Designing a minibinder against a Weeksellaceae VOC family protein

The starting design is a helical minibinder of 94 residues that rests mainly on its first helix, with some support from its fourth. Its target is a VOC family protein from Weeksellaceae, possibly just one domain of it. All structures and changes in binding described here come from computer prediction, not from experiment.

Target sequence: MITDIIAKLPMRQKGLTLNFYKKLGFTVFGNEFDNYLMLQRDNLQLHFFEFKNLVPDENYGQIYIRTTSIEDLFNTFIENKVAIHPNGHLAEKIWGQKEFSILDPDSNLITFGETLN

Starting binder sequence: SSDKKYFKSEIIRLKMAIDRILREKGIRSTEEAKALLEILEDAYNESELNPATFRRFISRLKKLEKETKNESIKKLVRNAIEILEEHLDFAEKQ

Predicted structure:
């Protein structure tokens, strides 16, 4: 039985990544390393590896995060001054999801979605 | 850039949804359905994402919309045009 899958995304500066993801409600867990960051929220883990020479425009890092309360999540991010991707404002999509998207400090694309019923 | 990655994510999601809908309606094998999916495949594979390329895909879709008699396919073509027009509008503001 497989129990978990955990994304690993690049980061240029651990402190910037940590500060950003704290605004999204993530917290640090596990051992602390200078070049690796482990975050958790709810039942999710998200990890970051150091890549100091990353060019953000060349970063293909992406994840999709499902939620059961997309509107509340979106409103909370707006209240916490999390920038929404200009083309990724909260909207219902033809592929059966209500979604919004954000970019982290390293241009990793994070999309949040809730299945339409 | 971040814009390219978001565009490609949207286009592949759109193409997959349209493919599923066409199969469910039993019209996937029609020439109009194939033409629609081909335009979306070409857009997904486009290496130069700028206003000119977006306009060319929109033009191809508008021609297909005009020539298509199947209302279900017309609606899907309009959905594709709407998405591409959003990306064109953003690209023109850069």
């Amino acid at each position: 039985m497989i129990t978990d899958i955990i994304a690993k995304l690049p980061m240029r500066q651990k402190g910037l990544t940590l500060n950003f993801y704290k605004k999204l409600g993530f917290t640090v867990f596990g051992n602390e390393f200078d070049n690796y960051l482990m975050l958790q929220r709810d039942n999710l883990q998200l990890h970051f590896f150091e890549f100091k020479n990353l060019v953000p425009d060349e970063n293909y890092g992406q994840i999709y995060i499902r939620t059961t309360s997309i509107e509340d999540l979106f409103n909370t991010f707006i209240e916490n001054k999390v920038a929404i991707h200009p083309n990724g404002h909260l909207a219902e999509k033809i592929w059966g999801q209500k979604e919004f998207s954000i970019l982290d400090p390293d241009s990793n694309l994070i999309t949040f979605g809730e299945t339409l019923n | 850039s971040s814009d390219k990655k978001y565009f490609k994510s949207e286009i592949i999601r759109l193409k997959m949804a349209i493919d599923r809908i066409l199969r469910e309606k039993g019209i996937r094998s029609t020439e109009e359905a194939k033409a629609l999916l081909e335009i979306l495949e070409d857009a997904y594979n486009e290496s130069e994402l700028n206003p000119a390329t977006f306009r060319r895909f929109i033009s191809r879709l508008k021609k297909l919309e005009k020539e298509t008699k199947n209302e279900s396919i017309k609606k899907l073509v309009r959905n594709a045009i709407e998405i591409l027009e959003e990306h064109l509008d953003f690209a023109e503001k850069q």

On helix 1, the binder's Lys5 hydrogen-bonds to the target backbone at Asn59 and Ser107, and its Tyr6 lies against the target's His85, Asn87, Gly88, Ser101 and Leu109. The binder's Glu10 and Arg13 form salt bridges with the target's Lys93 and Glu99, respectively, and join binder residues Leu14 and Ala17 around the target's Trp95. The binder's Ile21 and Asn79 meet the target's Ile94, while its Phe90 covers the target's Pro86 and Asn87.

Every edit is to the binder. Each design is made from, and compared with, the best so far, called the reference, which is initially the starting design.

1. What happens with Ser9 to Asp, Arg13 to Met and Leu84 to Ile? Result: The combination is computed to be unfavorable, and the reference stays. On helix 1, Asp9 gains a hydrogen bond to the target's Gln62, while Met13 keeps contact with the target's Trp95 but gives up the salt bridge to Glu99. Position 84 has no lasting target contact. No single edit can be blamed.

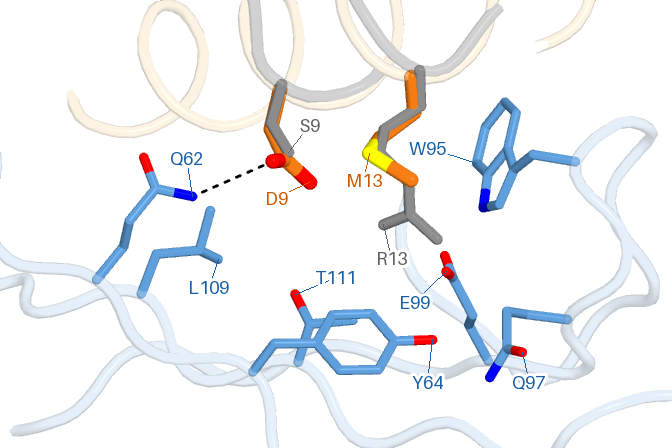
Arg13 to Met and Ser9 to Asp near the target's Gln62, Trp95 and Glu99, with old side chains gray, new ones orange and target residues blue. In every panel, a dashed line is a polar contact in that particular model; the text goes by what most predictions agree on, which may be fewer bonds.

2. How do Leu14 to Trp and Ile21 to Val fare? Result: This pair is computed to be unfavorable and is dropped. Trp14 reaches the target's Ile94 as well as Trp95, but the shorter Val21 loses Ile94, as does the binder's Asn79. Extra bulk at one point on helix 1 may not make up for lost packing farther along.

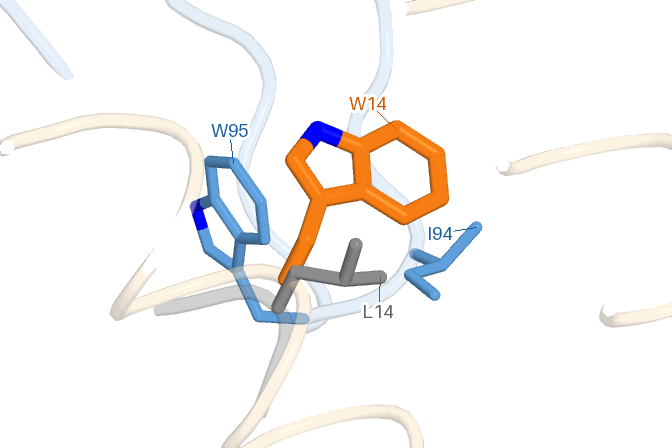
Leu14 to Trp beside the target's Ile94 and Trp95.

3. What follows from Ser2 to Ile and Lys5 to Pro? Result: The change is computed to be unfavorable, leaving the reference in place. Ile2 loses serine's light touch on the target's Leu103. Pro5 still meets the target's Tyr60, and its backbone bonds to Gln62, but lysine's hydrogen bonds to the target's Asn59 and Ser107 disappear. Losing that long, amine-tipped side chain is a plausible cause.

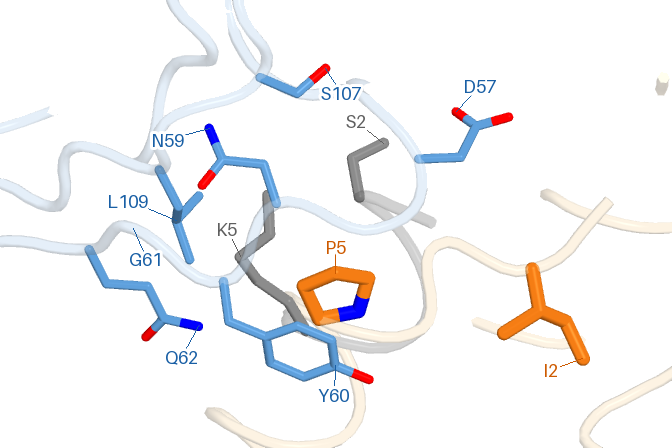
Lys5 to Pro and Ser2 to Ile, with the target's Asn59, Tyr60, Gln62 and Ser107.

4. What do Asn79 to Thr, Ile83 to Met and His87 to Tyr do on helix 4? Result: Together they are computed to be favorable, and this design becomes the reference. Met83 packs against the target's Trp95, which isoleucine only grazed. Thr79 has less contact with the target's Ile94 than asparagine did, and Tyr87, like histidine, brushes the target's Asn87. Methionine's flexible nonpolar chain may suit the tryptophan ring, though its contribution is not isolated.

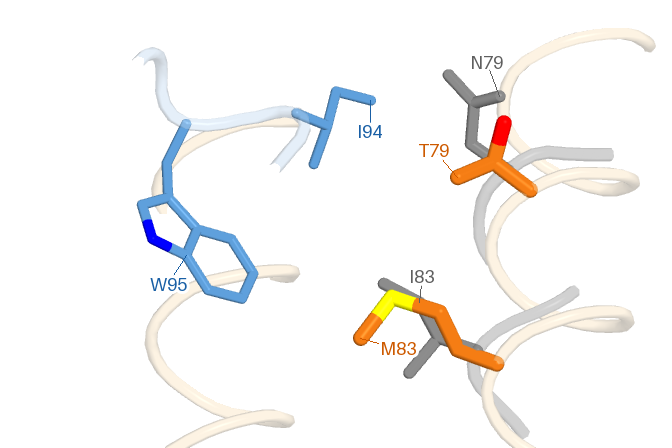
Asn79 to Thr and Ile83 to Met, with the target's Ile94 and Trp95.

5. What is the effect of Ser2 to Val with Arg13 to Met? Result: The pair is computed to be favorable, and both edits are carried into a new reference. Position 2 moves from the target's Leu103 toward Asn87, which now bonds to the backbone of the binder's Ser1 and Asp3. Asp3 also settles against the target's His85. Met13 again keeps the target's Trp95 and loses the salt bridge. Since it also appeared in the unfavorable design 1, its effect may depend on the accompanying edits.

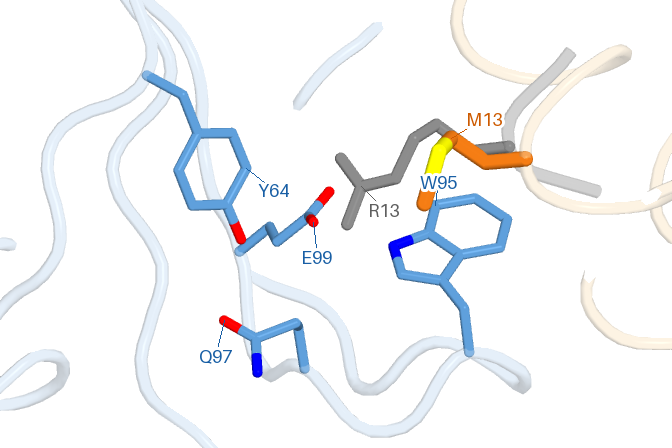
Arg13 to Met among the target's Tyr64, Trp95, Gln97 and Glu99.

6. Do Thr53 to Ser and Glu86 to Asp make a difference? Result: They are computed to be neutral and are not kept. These positions, on helices 3 and 4, have no persistent target contact before or after. The backbone bonds from the binder's Ser1 and Asp3 vanish while its Tyr6 regains a bond to the target's Asn87, suggesting that these arrangements are interchangeable.

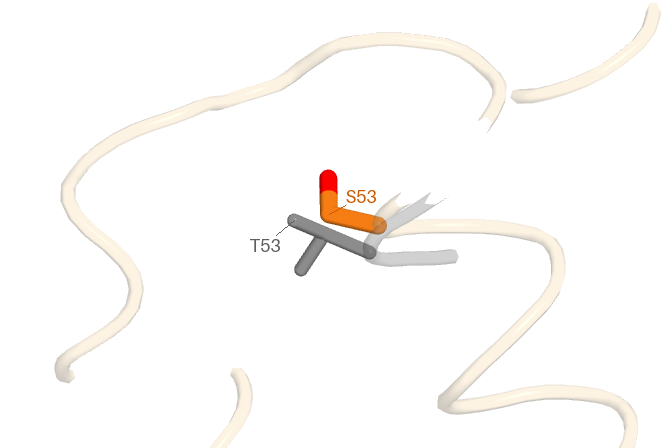
Thr53 to Ser, with no target residue near enough to draw.

7. How does helix 1 respond to Glu10 to Trp, Met13 to Leu and Ile18 to Phe? Result: The set is computed to be strongly unfavorable and is discarded. Trp10 and Leu13 both keep contact with the target's Trp95, and Phe18 packs more fully against its Ile94. Tryptophan, however, cannot form glutamate's salt bridge with the target's Lys93. Added hydrophobic surface may be a poor trade for that charge pair.

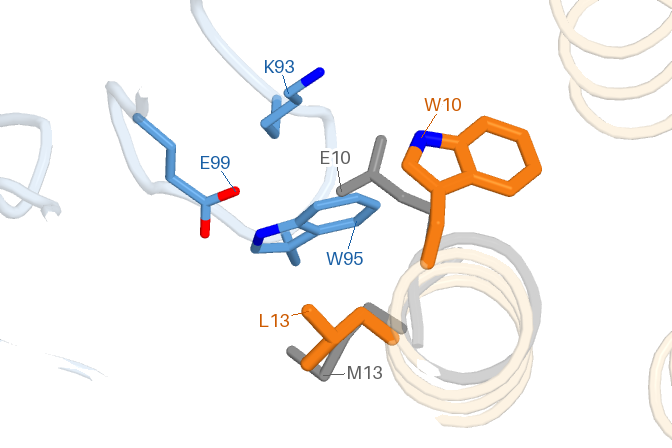
Glu10 to Trp and Met13 to Leu, with the target's Lys93, Trp95 and Glu99.

8. What comes of Lys5 to Ile and Ile21 to Leu? Result: The outcome is computed to be unfavorable, so the reference holds. Leu21 preserves packing against the target's Ile94. Ile5 keeps the target's Tyr60 but loses Leu109 and both hydrogen bonds to the target backbone. As with proline, the likely shortcoming is a side chain unable to donate to backbone carbonyls.

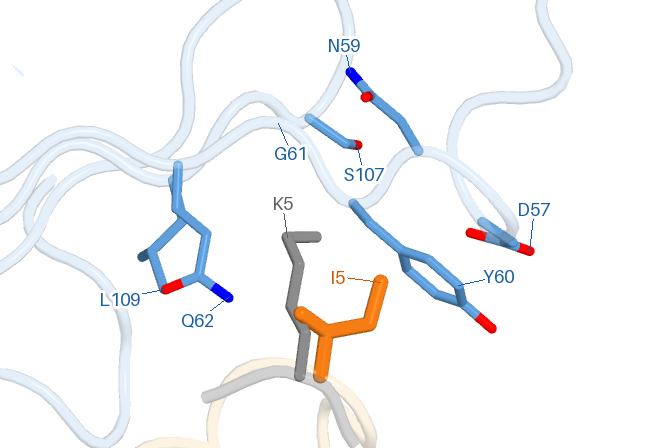
Lys5 to Ile near the target's Asn59, Tyr60, Ser107 and Leu109.

9. What about Glu31 to Lys and Asn70 to Ser? Result: The computed effect is negligible, and neither is kept. Position 31 on helix 2 and position 70 in a loop stay clear of the target, which probably explains why even a charge reversal is tolerated.

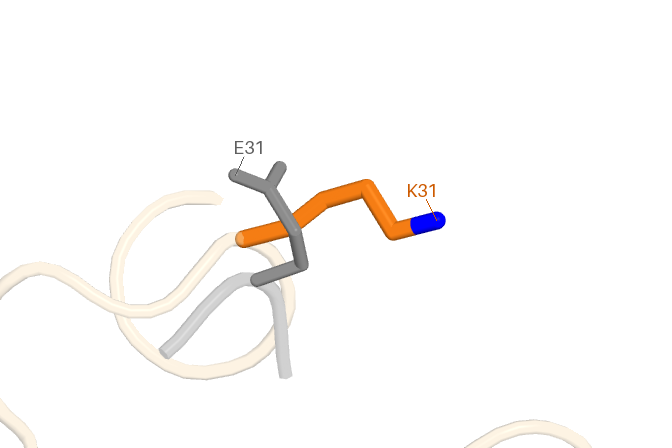
Glu31 to Lys, with no target residue close enough to show.

10. How do Ile11 to Met and Glu86 to Asp compare with the reference? Result: They are computed to be about equal to it and are not adopted. Although positions 11 and 86 lie on the two contacting helices, neither side chain steadily engages the target, before or after the edits.

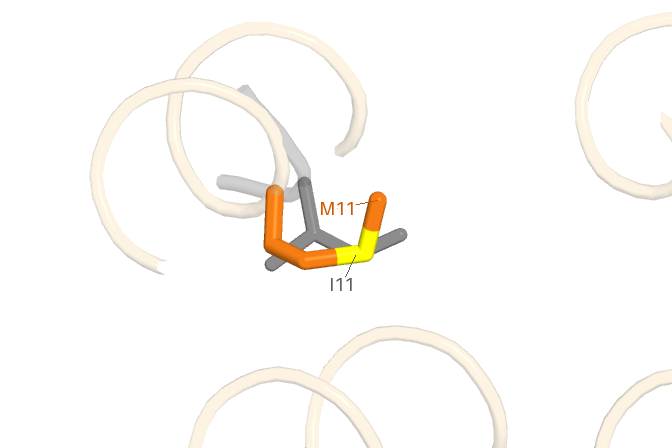
Ile11 to Met, with no target residue in drawing range.

11. What happens with Asp3 to Trp, Leu76 to Ile and Tyr87 to Ile? Result: This design is computed to be highly unfavorable and is set aside. In the N-terminal loop, Trp3 loses aspartate's hydrogen bond and packing with the target's His85. On helix 4, Ile76 loses a faint contact with the target's Ile94, and Ile87 only skims the target's Asn87, against which tyrosine packs in the reference. Several losses may be adding up.

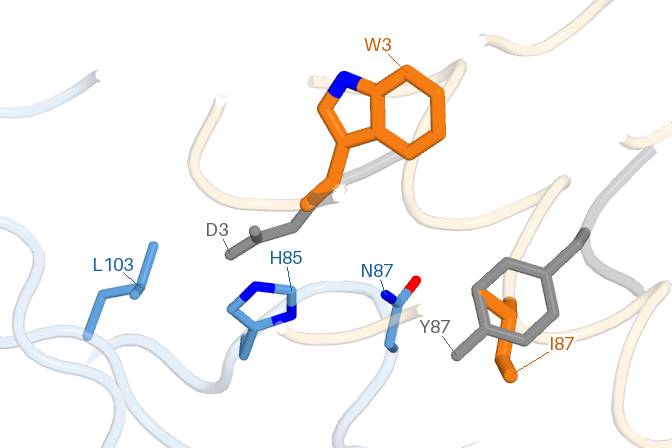
Asp3 to Trp and Tyr87 to Ile, with the target's His85, Asn87 and Leu103.

12. What do Ser47 to Lys, Glu85 to Gln and Phe90 to Tyr bring? Result: The trio is computed to be neutral, and the reference stays. Binder positions 47 and 85 make no stable target contact. Tyr90 keeps the target's Asn87 and adds Pro86, so a similar aromatic ring seems to serve equally well at this end of helix 4.

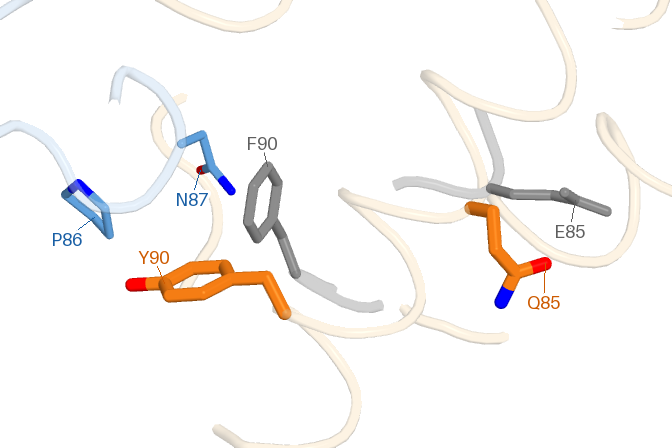
Phe90 to Tyr and Glu85 to Gln, with the target's Pro86 and Asn87.

13. How do Tyr6 to Asn, Glu10 to Ala and Phe90 to Tyr fare? Result: They are computed to be very unfavorable and are dropped. Asn6 retains only the target's His85 from the broad patch under tyrosine. Ala10 loses the salt bridge to the target's Lys93 and most contact with Trp95. Tyr90 sits as it did in the neutral design 12, which points toward the two helix 1 edits.

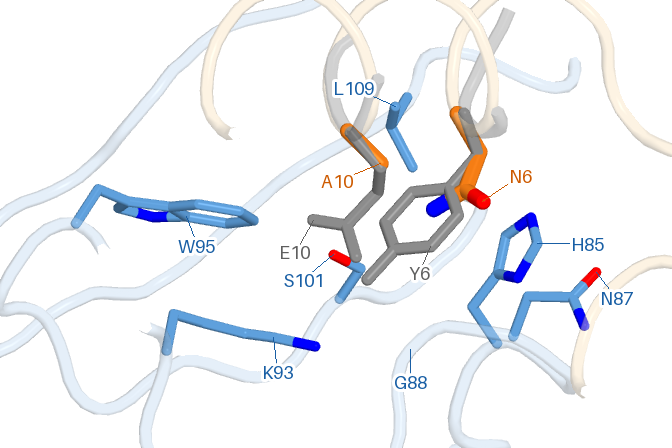
Tyr6 to Asn and Glu10 to Ala, with the target's His85, Lys93, Trp95 and Leu109.

14. What is the effect of pairing Ser47 to Lys with Asn70 to Ser? Result: No appreciable change is computed, and the reference remains. Both loop positions stay off the interface, in agreement with designs 9 and 12.

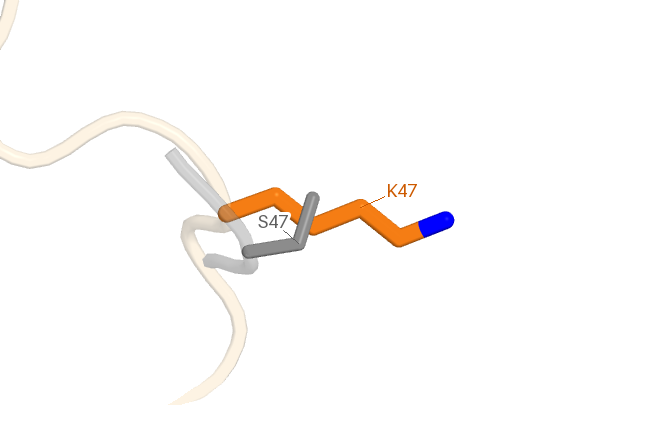
Ser47 to Lys, with no target residue near enough to appear.

15. What follows from Asp3 to Glu, Leu76 to Met and Phe90 to Met? Result: The combination is computed to be strongly unfavorable and is not kept. Glu3 still hydrogen-bonds to the target's His85, but packs against Leu103 instead and loses the backbone bond to Asn87. Met76 leaves the target's Ile94, and Met90 shifts from the target's Asn87 to Pro86. These modest shifts do not readily explain so large a drop.

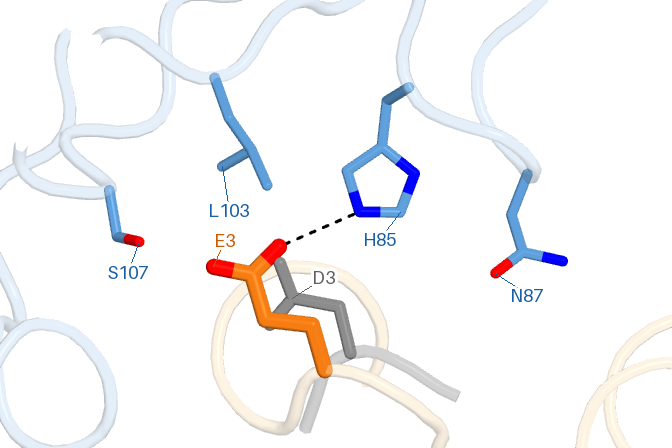
Asp3 to Glu near the target's His85, Asn87 and Leu103.

16. What do Tyr6 to Ser and Glu10 to Ala do? Result: The pair is computed to be unfavorable, and the reference stands. Ser6 hydrogen-bonds to the target's His85, which the binder's Asp3 releases, but is too small to cover the rest of tyrosine's patch. Ala10 again loses the target's Lys93. Serine's new bond may be why the drop is smaller than in design 13.

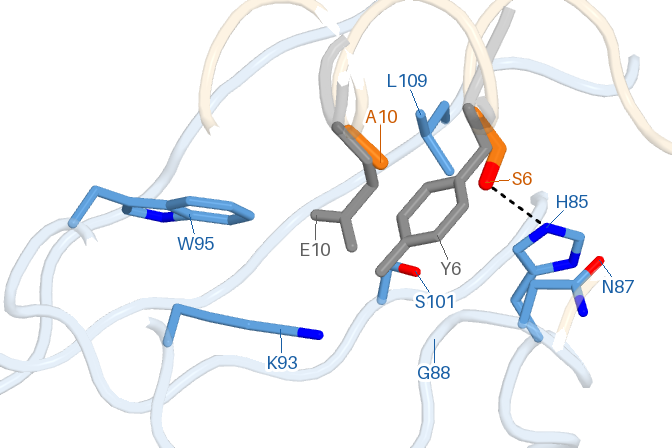
Tyr6 to Ser and Glu10 to Ala, with the target's His85, Asn87, Lys93 and Trp95.

17. What happens with Tyr6 to Phe and Met13 to Arg? Result: The design is computed to be on a par with the reference and does not replace it. Phe6 covers the same target residues as tyrosine, suggesting that the ring matters more than the hydroxyl. Arg13 packs against the target's Tyr64 and Trp95 and restores the salt bridge to Glu99 with no net gain, so that bridge appears optional.

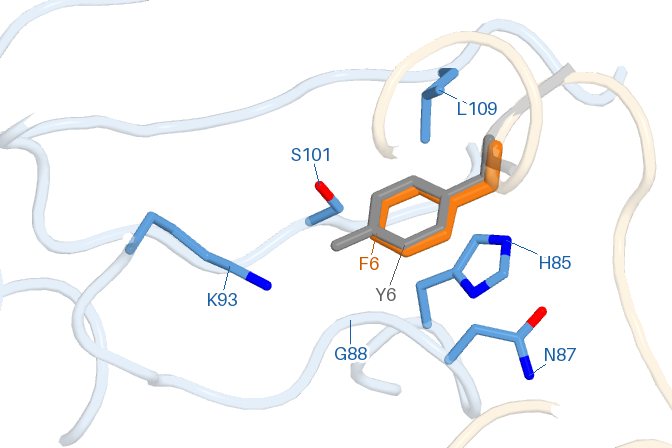
Tyr6 to Phe among the target's His85, Asn87, Gly88, Ser101 and Leu109.

18. How do Glu10 to Asp, Tyr87 to Lys and Phe90 to Val fare? Result: These edits are computed to be highly unfavorable and are discarded. Asp10 keeps the salt bridge to the target's Lys93 and the contact with Trp95, while Lys87 and Val90 both still meet the target's Asn87. The contacts leave the drop unexplained, although a shorter acid or the loss of two aromatic rings could loosen the fit.

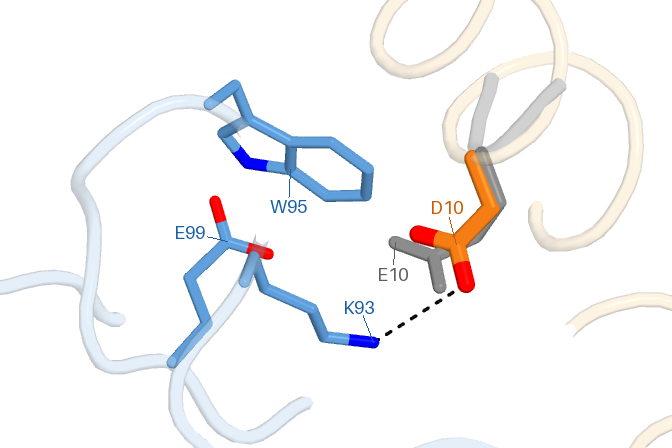
Glu10 to Asp, with the target's Lys93, Trp95 and Glu99.

19. What comes of Asp3 to Tyr, Tyr6 to Asn and Leu14 to Pro? Result: The set is computed to be strongly unfavorable and is dropped. The prediction finds no reliable placement for the binder, so new contacts cannot be described. The edits remove two side chains that meet the target's His85, and proline in the middle of helix 1 may distort the main binding helix.

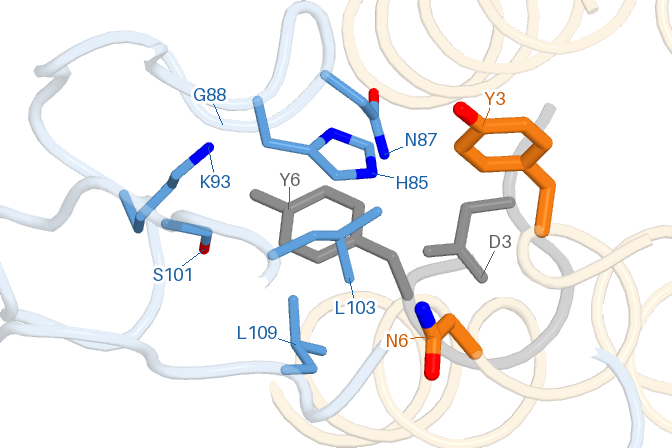
Tyr6 to Asn and Asp3 to Tyr, with the target's His85, Asn87, Ser101 and Leu109.

The best design overall is design 5, which carries Ser2 to Val, Arg13 to Met, Asn79 to Thr, Ile83 to Met and His87 to Tyr. It is computed to be far more favorable than the start, with a confidently predicted interface.

Final binder sequence: SVDKKYFKSEIIMLKMAIDRILREKGIRSTEEAKALLEILEDAYNESELNPATFRRFISRLKKLEKETKNESIKKLVRTAIEMLEEYLDFAEKQ

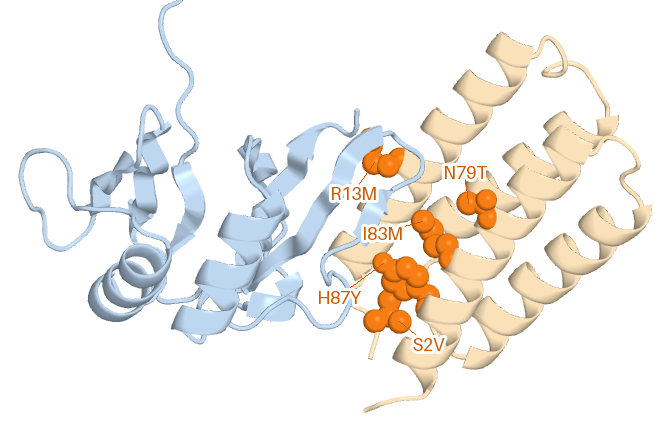
The whole final complex, with the target pale blue, the binder pale orange and the side chains that differ from the start as orange spheres.

What does this target want from a binder? On helix 1, the predictions favor lysine at position 5 to reach the target backbone at Asn59 and Ser107, an aromatic ring at 6 over the target's His85, Asn87, Gly88, Ser101 and Leu109, and glutamate at 10 beside the target's Lys93 and Trp95. Position 13 accepts methionine or arginine against that tryptophan, while Ala17 and Ile21 supply nonpolar contact with the target's Ile94. Around this core, the predictions favor aspartate at binder position 3 for the target's His85, the combination of Thr79, Met83 and Tyr87 on helix 4, and phenylalanine or tyrosine at 90 by the target's Asn87.

Because edits came in groups, these preferences are inferences. The predictions argue against removing lysine's amine at 5, small polar residues at 6, replacing the acids at 3 and 10 even with close relatives, giving up the rings at 87 and 90, and proline in helix 1. Edits confined to positions away from the target offer no predicted gain.